# An antibody Fv against a clostridial MazG domain protein

The target was the NTP pyrophosphohydrolase MazG putative catalytic core domain-containing protein from Clostridia.

Target sequence: MDKKSQEFKNLIYDLANGSLDLAHFPVAESKYVENEYEEGKLCSNLYSEMRDAYDRICTRLGKSDQEDRDVEIIINNLLDIGKYLSMKMYDYGYLFSTNKI

Starting Fv, with the heavy (H:) and light (L:) chains each numbered sequentially: VH: EVQLVQSGAEVKKPGESLKISCKGSGYTSTPSLTGWVRQMPGKGLEWMGVINLDLSDTRYSPSFQGQVTISADKSISTAYLQWSSLKASDTAMYYCARQAQPSPTFLNREHKIVWGKGTTVTVSS VL: QSVLTQPPSASGTPGQRVTISCSGSSSNIGSSNVYWYQQLPGTAPKLFIYRNNKRPSGVPDRFSGSKSGTSASLAISGLRSEDEADYYCAALDKSEQRGVFGTGTKVTVL

This is the structural model for those sequences.
């Protein structure tokens, strides 16, 4: 398996990000990669806090549908930055683990 | 909207080969994980195996390892379930299921699962 | 192979509450999310509960799920004739690295 391929990195990211329904679609790599959004884990707690803050902001802004485009842009762009950096860190981890330097 | 279209009902004799299909439409993301589930007449649901269409990586339940072949054609978003030699005990309903793979958004991190309508396979002499 | 154990049947009259148990182990229900499916005769299973107690859009709120230890439960309050179906629990088994289904419960509305 090409562990440098984009497809493999997507699988590893999706496993860590809790994006895969492993009860219905088990994959072997789940033995090594934990879902960081499991109940009680840091990402799950941070997501809950972020969701609560979003709801409070929408209430203060008078948003009857409890949605705000600008706050969603801020949050989704931060998530996209995190994903991008995670993919880069994977590449650097692979580089340094396979090189003598 | 994500949909799965399964191939039509099959009536076969023991010893014949068969390949049934599950074609997805409306998918916008990868990876595309597709699973097969058997339901024998009057029985419950049994997981058979899963294929990752992007990696061509297939995983079987121990009960089905070596009994069936799961394969895919990524270019047409289609997964297949195949027997080289059918037995009467293969008479069942066969469902495919696929994870609709939207990237989780801030507002929605739930998994969405789409089921095909099933393919009836009847094997009798 | 691991399997989740459910009672083979459950029944009630319209308006009653029916509860379906799902018994597993530490390697499945004890460590993984539980899903519930409704299957009407001759149709594909339909997801009614995910992540132990969440309902997908379009599932009535009279359906609720819960999980404690290695067991899970589906409750149907205000039972209606349209609820007559087979119900399956499902979960990932981490030791076998695969999904497992429950044995199924036939709900009958009397």
């Amino acid at each position: 398996m090409d562990k440098k391929s984009q497809e493999f990195k997507n699988l590893i990211y999706d496993l860590a990000n809790g994006s895969l329904d492993l009860a219905h679609f088990p994959v072997a790599e789940s033995k090594y990669v934990e879902n960081e959004y499991e109940e009680g884990k840091l990402c799950s707690n941070l997501y809950s806090e972020m969701r609560d803050a979003y709801d409070r902001i929408c209430t203060r802004l008078g948003k009857s549908d409890q949605e705000d485009r600008d706050v969603e842009i801020i949050i989704n762009n931060l998530l996209d930055i995190g994903k991008y950096l995670s993919m880069k860190m994977y590449d650097y981890g692979y580089l340094f683990s396979t090189n003598k330097i | 909207e994500v949909q799965l279209v399964q191939s039509g009902a099959e009536v076969k004799k023991p010893g014949e080969s068969l390949k049934i299909s599950c074609k997805g439409s409306g998918y916008t993301s990868t990876p595309s994980l597709t699973g097969w589930v058997r339901q024998m007449p009057g029985k419950g649901l049994e997981w058979m195996g899963v294929i990752n269409l992007d990696l061509s990586d297939t995983r079987y339940s121990p009960s089905f390892q070596g009994q069936v072949t799961i394969s895919a054609d990524k270019s047409i978003s289609t997964a297949y379930l195949q027997w080289s030699s059918l037995k009467a005990s293969d008479t069942a309903m066969y469902y495919c299921a696929r994870q609709a793979q939207p990237s989780p958004t801030f507002l929605n991190r739930e998994h969405k699962i789409v089921w095909g309508k099933g393919t009836t396979v009847t094997v009798s002499s | 192979q691991s399997v989740l154990t459910q009672p083979p049947s459950a029944s009630g009259t319209p308006g009653q509450r029916v509860t379906i148990s799902c018994s597993g182990s530490s390697s499945n229900i004890g460590s993984s999310n539980v899903y519930w499916y409704q299957q009407l005769p001759g149709t594909a299973p339909k997801l009614f509960i995910y992540r132990n107690n969440k309902r997908p859009s379009g599932v009535p709120d009279r359906f609720s799920g819960s999980k404690s230890g290695t067991s899970a439960s589906l409750a149907i309050s205000g039972l209606r004739s349209e609820d007559e179906a087979d119900y399956y629990c499902a979960a990932l088994d981490k030791s076998e690295q695969r999904g497992v289904f429950g044995t199924g419960t036939k709900v009958t509305v009397l």

Every structure and effect reported here was computed by a model rather than measured.

## The CDR3 loops and their neighbors

The first candidate, H:L55I/H:F106W, left predicted affinity about the same, so the parent sequence stayed. In CDR-H3, H:Phe106 had nestled among the target's Tyr47, Met50, Tyr54 and Ile75. Tryptophan filled much the same site, reached Leu79 and hydrogen-bonded to Glu72. In CDR-H2, H:Ile55 traded contact with target Phe8 for Met1.

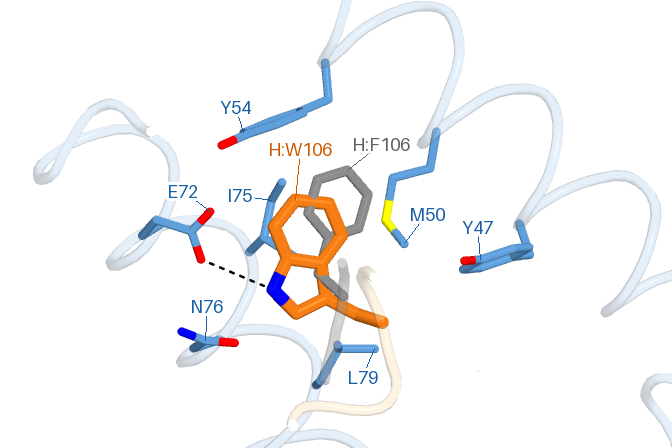
H:F106W near target Tyr47, Met50, Tyr54 and Glu72, with the old side chain gray, the new one orange and target residues blue. Each close-up shows one of several predicted models, with close polar atoms joined by dashes; only those that persist from model to model count as bonds in the text.

With H:P104R/L:Q97N, predicted affinity was higher, and this became the parent sequence. H:Pro104 had rested on target Ser19, whereas arginine formed a salt bridge with Glu67. In CDR-L3, L:Asn97 hydrogen-bonded to the backbone of target Val27, replacing glutamine's contact with Lys31. Either new polar interaction could have helped.

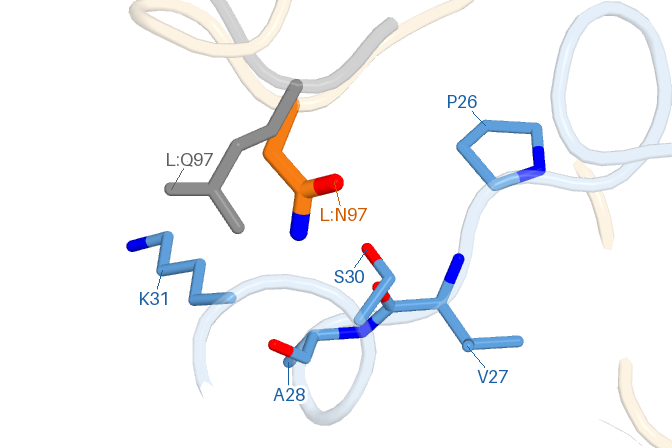
L:Q97N beside target Val27 and Lys31.

## CDR-H1, CDR-H3 and the target around Asp14 and Leu20

H:P31T/H:T34S gave higher predicted affinity, and both changes were carried forward. In CDR-H1, H:Pro31 had made no lasting contact. Threonine hydrogen-bonded to the target's Leu11 backbone and Asp14 and leaned on Leu20. Unlike proline, it offers a hydroxyl and a backbone NH, which suit an acidic partner. H:Ser34 only grazed target Phe25, as its predecessor had, so H:Thr31 seemed the likelier contributor.

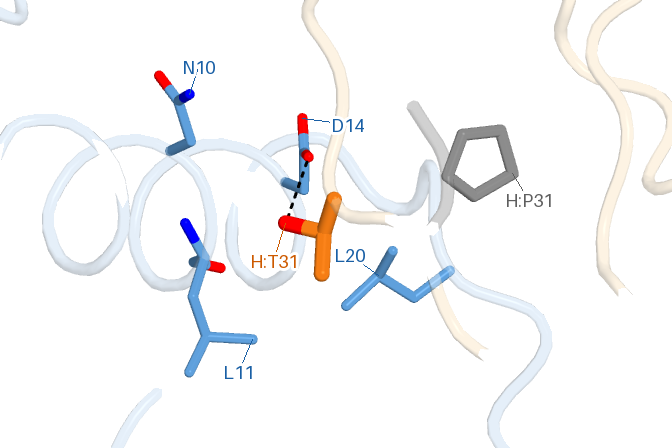
H:P31T with target Leu11, Asp14 and Leu20.

Predicted affinity hardly moved with H:Q99L/H:R104K, and the parent sequence was kept. Leucine preserved H:Gln99's contact with target Leu20 and Phe25 but could not hydrogen-bond to the Ser19 and Asp21 backbone. H:Lys104 retained the salt bridges arginine was now making to target Glu67 and Glu72. The contacts did not explain why the lost bonds cost so little.

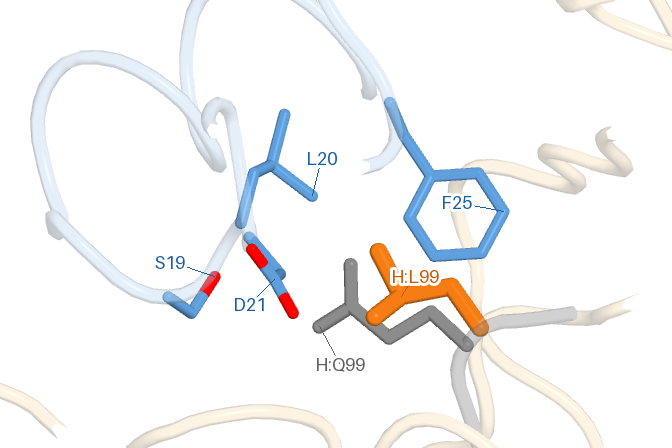
H:Q99L among target Ser19, Leu20, Asp21 and Phe25.

H:T31Y/H:H111F had far lower predicted affinity and was dropped. H:Tyr31 still reached target Asp14 and Leu20 but lost the bond to Leu11. In CDR-H3, H:Phe111 lay against target Ser19, Leu20 and Asp21 as histidine had, but with no ring nitrogen it could not bond to the Gly18 backbone. Either loss may have mattered.

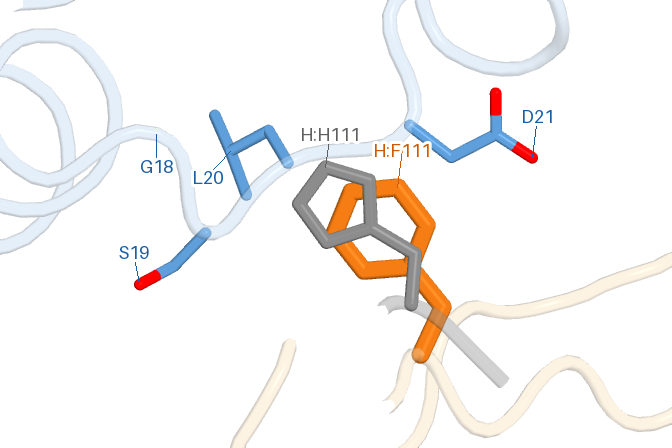
H:H111F along target Gly18 to Asp21.

For H:T31S, predicted affinity was lower, and the parent sequence stood. Serine kept the hydroxyl yet held none of threonine's contacts with target Leu11, Asp14 or Leu20. Threonine's methyl group may have helped seat the residue against Leu20 and orient its hydrogen bonds.

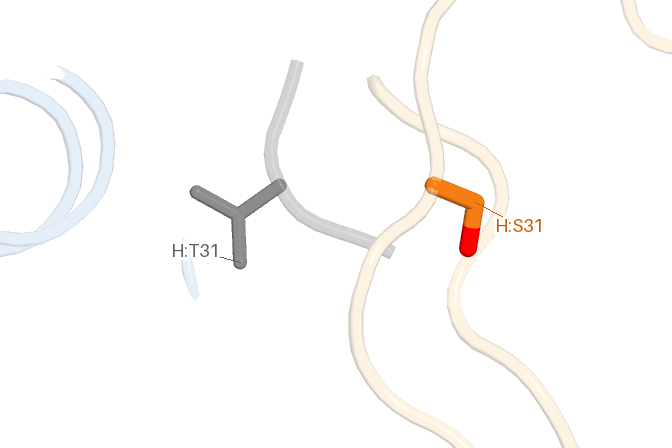
H:T31S, with the old binder overlaid on the new pose and no target residue near enough to draw.

Predicted affinity was much lower for H:R109Y/L:R98V, which was discarded. H:Arg109 had stretched along the target's Tyr37 and Tyr47 and hydrogen-bonded to the Asn17 backbone, while tyrosine merely brushed Tyr47. Position L:98 only skimmed target Pro26 before and after, making the loss of the long heavy-chain arginine the likelier cause.

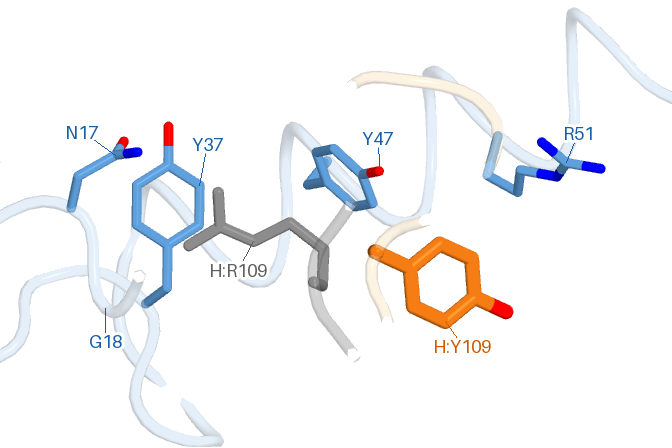
H:R109Y near target Asn17, Tyr37 and Tyr47.

H:T31N lowered predicted affinity and was not kept. Asparagine bonded to target Asp14 and the Asn10 backbone and touched Leu11, but gave up threonine's Leu11 backbone bond and its contact with Leu20. Being polar and reaching Asp14 was apparently not enough.

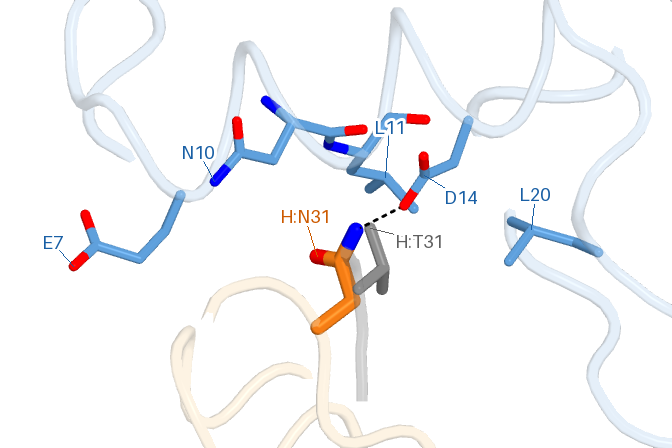
H:T31N with target Asn10, Leu11, Asp14 and Leu20.

## CDR-H2 and the CDR1 loops

Next came H:V50I/H:L55Y, with far lower predicted affinity, so the parent sequence remained. In CDR-H2, H:Ile50 extended valine's contact with target Phe25 to Pro26 and Val27. H:Tyr55 kept leucine's neighbors on the target, Met1, Glu7 and Phe8, and added hydrogen bonds to Ser5 and the Phe8 backbone. These gains did not explain the drop, although H:Ala97 lost touch with target Phe25, perhaps a sign of crowding.

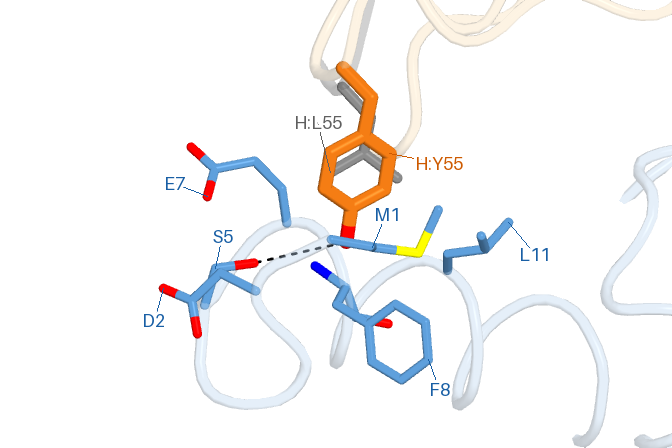
H:L55Y beside target Met1, Ser5, Glu7 and Phe8.

Under H:T31M, predicted affinity was again far lower, and the change was dropped. Methionine, long and without a hydroxyl, replaced none of threonine's interactions with target Leu11, Asp14 and Leu20. The H:Arg104 salt bridges also vanished, suggesting a wider shift in the fit.

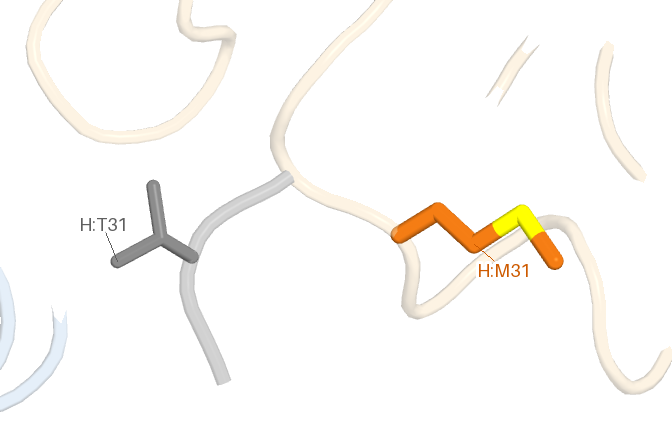
H:T31M, with the old binder superimposed on the new pose and no target residue close enough to show.

L:N33Y yielded higher predicted affinity and became the parent sequence. Neither asparagine nor tyrosine at this CDR-L1 position touched the target consistently, so the contacts offered no explanation. An indirect effect on loop shape was possible.

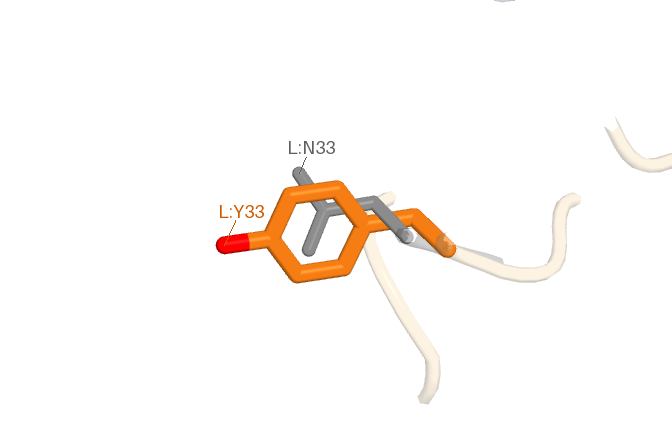
L:N33Y, with no target residue within drawing range.

Predicted affinity was lower with H:R104K/L:Y35S, and neither change was retained. This time H:Lys104 did not sustain the salt bridges to target Glu67 and Glu72. L:Tyr35 had covered target Ala23 and His24, whereas the small serine only skirted Asp21. Since lysine had been tolerated in another pairing, losing the aromatic ring may have contributed.

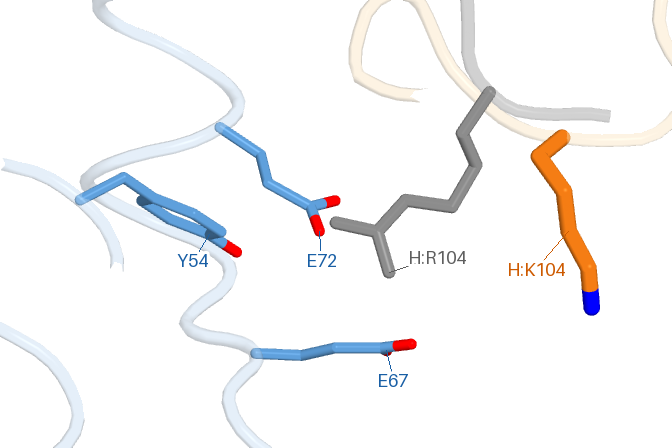
H:R104K with target Tyr54, Glu67 and Glu72.

H:T30Y/H:L33R sent predicted affinity much lower and was set aside. H:Tyr30 lost threonine's faint contact with target Asp14. H:Arg33 kept leucine's contacts with target Leu20, Phe25 and Val27 and bonded to the Phe25 backbone, but placed a charge in a hydrophobic patch, which was probably costly. Nearby H:Thr31 also let go of target Asp14 and Leu20.

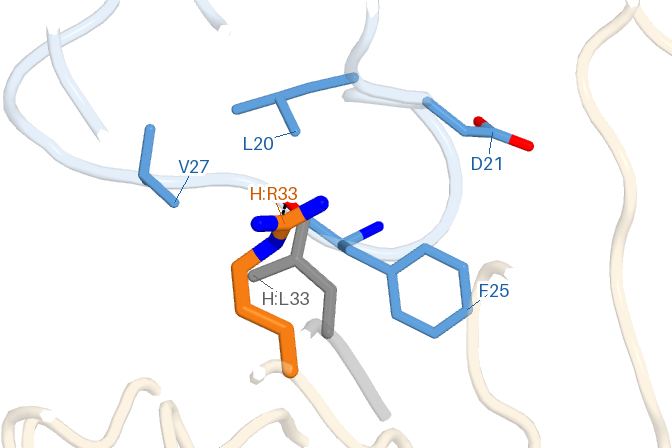
H:L33R against target Leu20, Phe25 and Val27.

## The tip of CDR-H3

The charge reversal H:R104E produced lower predicted affinity, leaving the parent sequence in place. Arginine's salt bridges to target Glu67 and Glu72 disappeared, and glutamate made only glancing contact with Asn76. The acidic pair presumably repelled another negative charge.

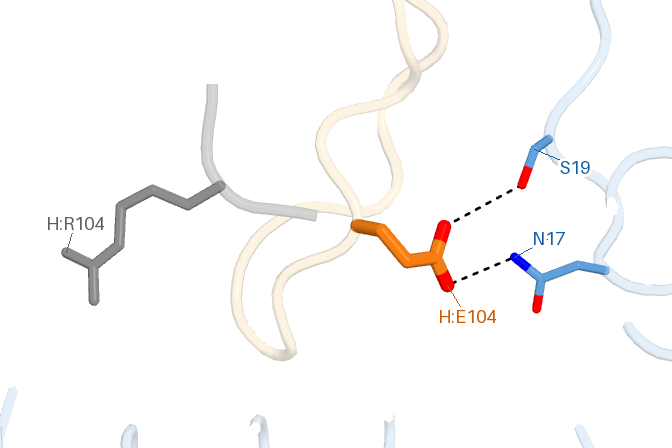
H:R104E near target Asn17 and Ser19, with the old binder laid over the new pose.

Predicted affinity was also lower for H:F106K, which was not adopted. Phenylalanine had sat among target Met50, Tyr54 and Ile75, its backbone bonded to Tyr47. Lysine moved toward Asn76 and Leu79 and formed a salt bridge with Asp80. That ion pair apparently could not replace a ring in this largely hydrophobic site, where tryptophan had been tolerated.

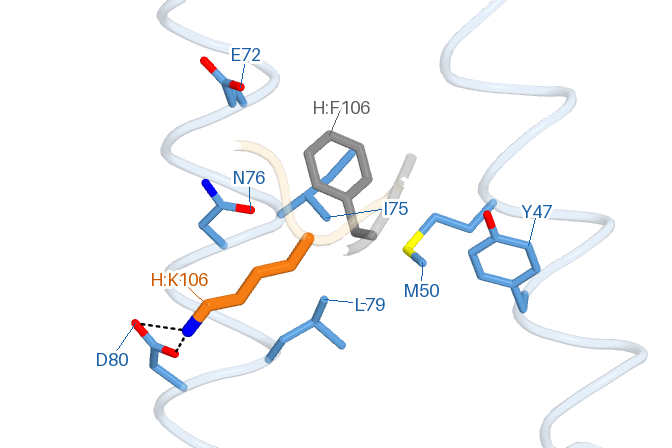
H:F106K with target Tyr47, Met50, Ile75, Asn76 and Asp80.

## CDR-H2 and the patch around Phe25

H:D54S/H:D57Y came out with far lower predicted affinity and was discarded. Both positions kept their target neighbors, Glu7 for H:54 and Met1 for H:57. Removing H:Asp57 even relieved a like-charge pairing with target Glu29, so the local contacts did not account for the result. Elsewhere, H:Thr31 lost its bonds to target Asp14.

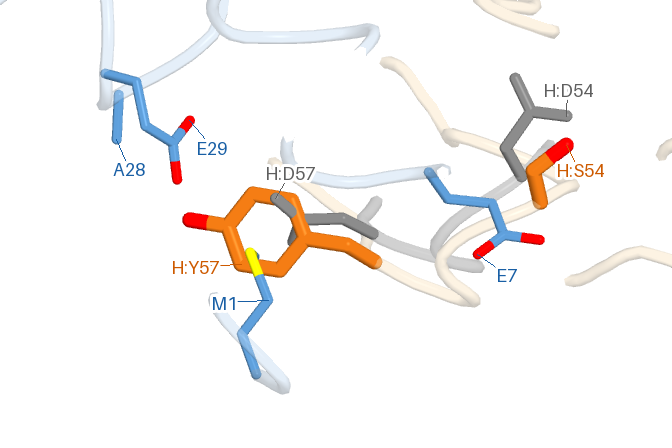
H:D54S/H:D57Y near target Met1, Glu7 and Glu29.

H:R59T made no real difference to predicted affinity, and the parent sequence stayed. Arginine had only brushed target Pro26, Val27 and Ala28, and threonine made no persistent contact, so there was probably little to lose.

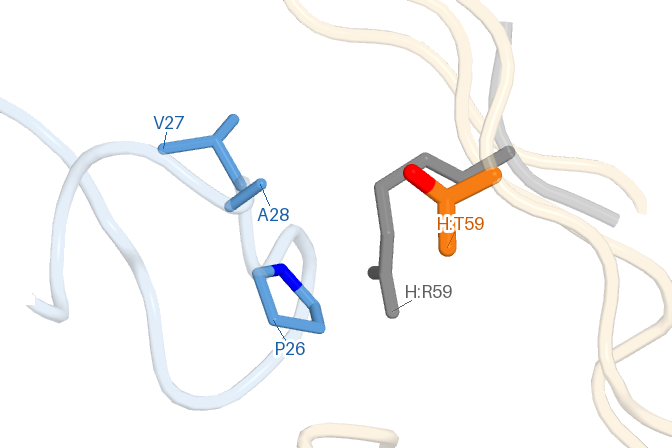
H:R59T near target Pro26, Val27 and Ala28.

With H:L33F/H:H111L, predicted affinity was far lower, and the pair was dropped. H:Phe33 added target Leu11 to leucine's hydrophobic contacts, but H:Thr31 lost Leu20, possibly crowded by the ring. H:Leu111 touched only target Asp21, giving up histidine's Gly18 backbone bond and its contact with Ser19 and Leu20. The two effects could not be separated.

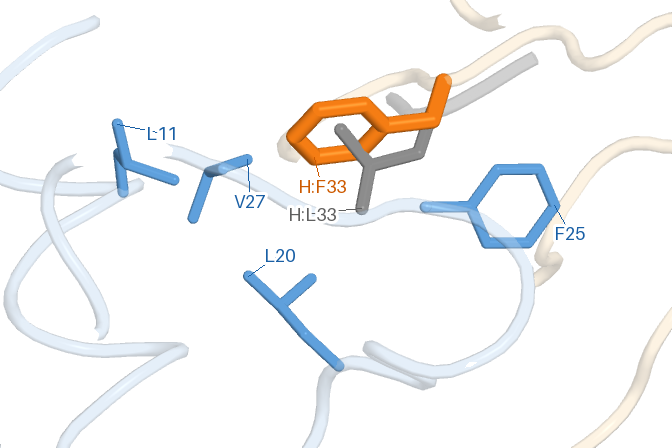
H:L33F among target Leu11, Leu20, Phe25 and Val27.

## What the target wants from a binder

The best design carried H:P31T/H:T34S/H:P104R/L:N33Y/L:Q97N. Its modelled interface was confident, and its predicted affinity was far higher than at the start.

Final sequence: VH: EVQLVQSGAEVKKPGESLKISCKGSGYTSTTSLSGWVRQMPGKGLEWMGVINLDLSDTRYSPSFQGQVTISADKSISTAYLQWSSLKASDTAMYYCARQAQPSRTFLNREHKIVWGKGTTVTVSS VL: QSVLTQPPSASGTPGQRVTISCSGSSSNIGSSYVYWYQQLPGTAPKLFIYRNNKRPSGVPDRFSGSKSGTSASLAISGLRSEDEADYYCAALDKSENRGVFGTGTKVTVL

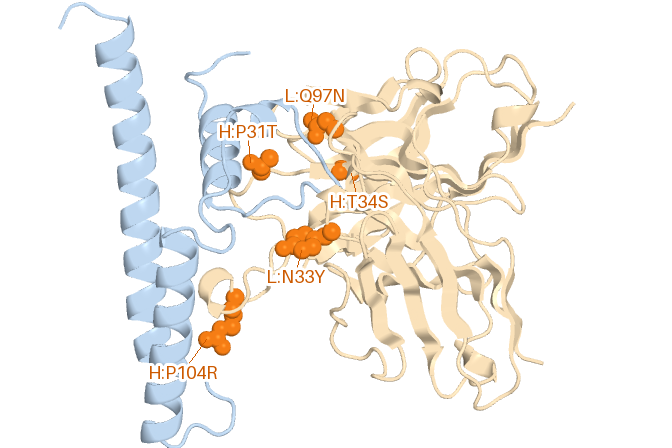
The final complex, with the target pale blue, the binder pale orange and side chains that differ from the start as orange spheres.

The predictions favored a binder that gripped the target's loop from Gly18 to Val27 with both hydrophobic contact and backbone hydrogen bonds. H:Leu33, H:Val50, H:Ala97 and H:Ile113 surrounded target Phe25, and L:Tyr35 and L:Tyr37 met His24. H:Gln99, H:His111 and L:Asn97 bonded to the loop's backbone, though H:Gln99 appeared replaceable.

The clearest preference was for threonine at H:31, which combined bonding to target Asp14 with contact on Leu20. Serine, asparagine and methionine each had lower predicted affinity. In CDR-H3, the predictions favored a positive charge at H:104 facing target Glu67 and Glu72, an aromatic ring at H:106 beside Met50, Tyr54 and Ile75, and probably arginine at H:109. Tyrosine at L:33 was favored without visible contact.

They disfavored an acid at H:104 and lysine at H:106. Evidence from paired changes also argued against extra bulk or charge around target Phe25, nonpolar replacements for H:His111, shrinking L:Tyr35 and replacing both CDR-H2 aspartates.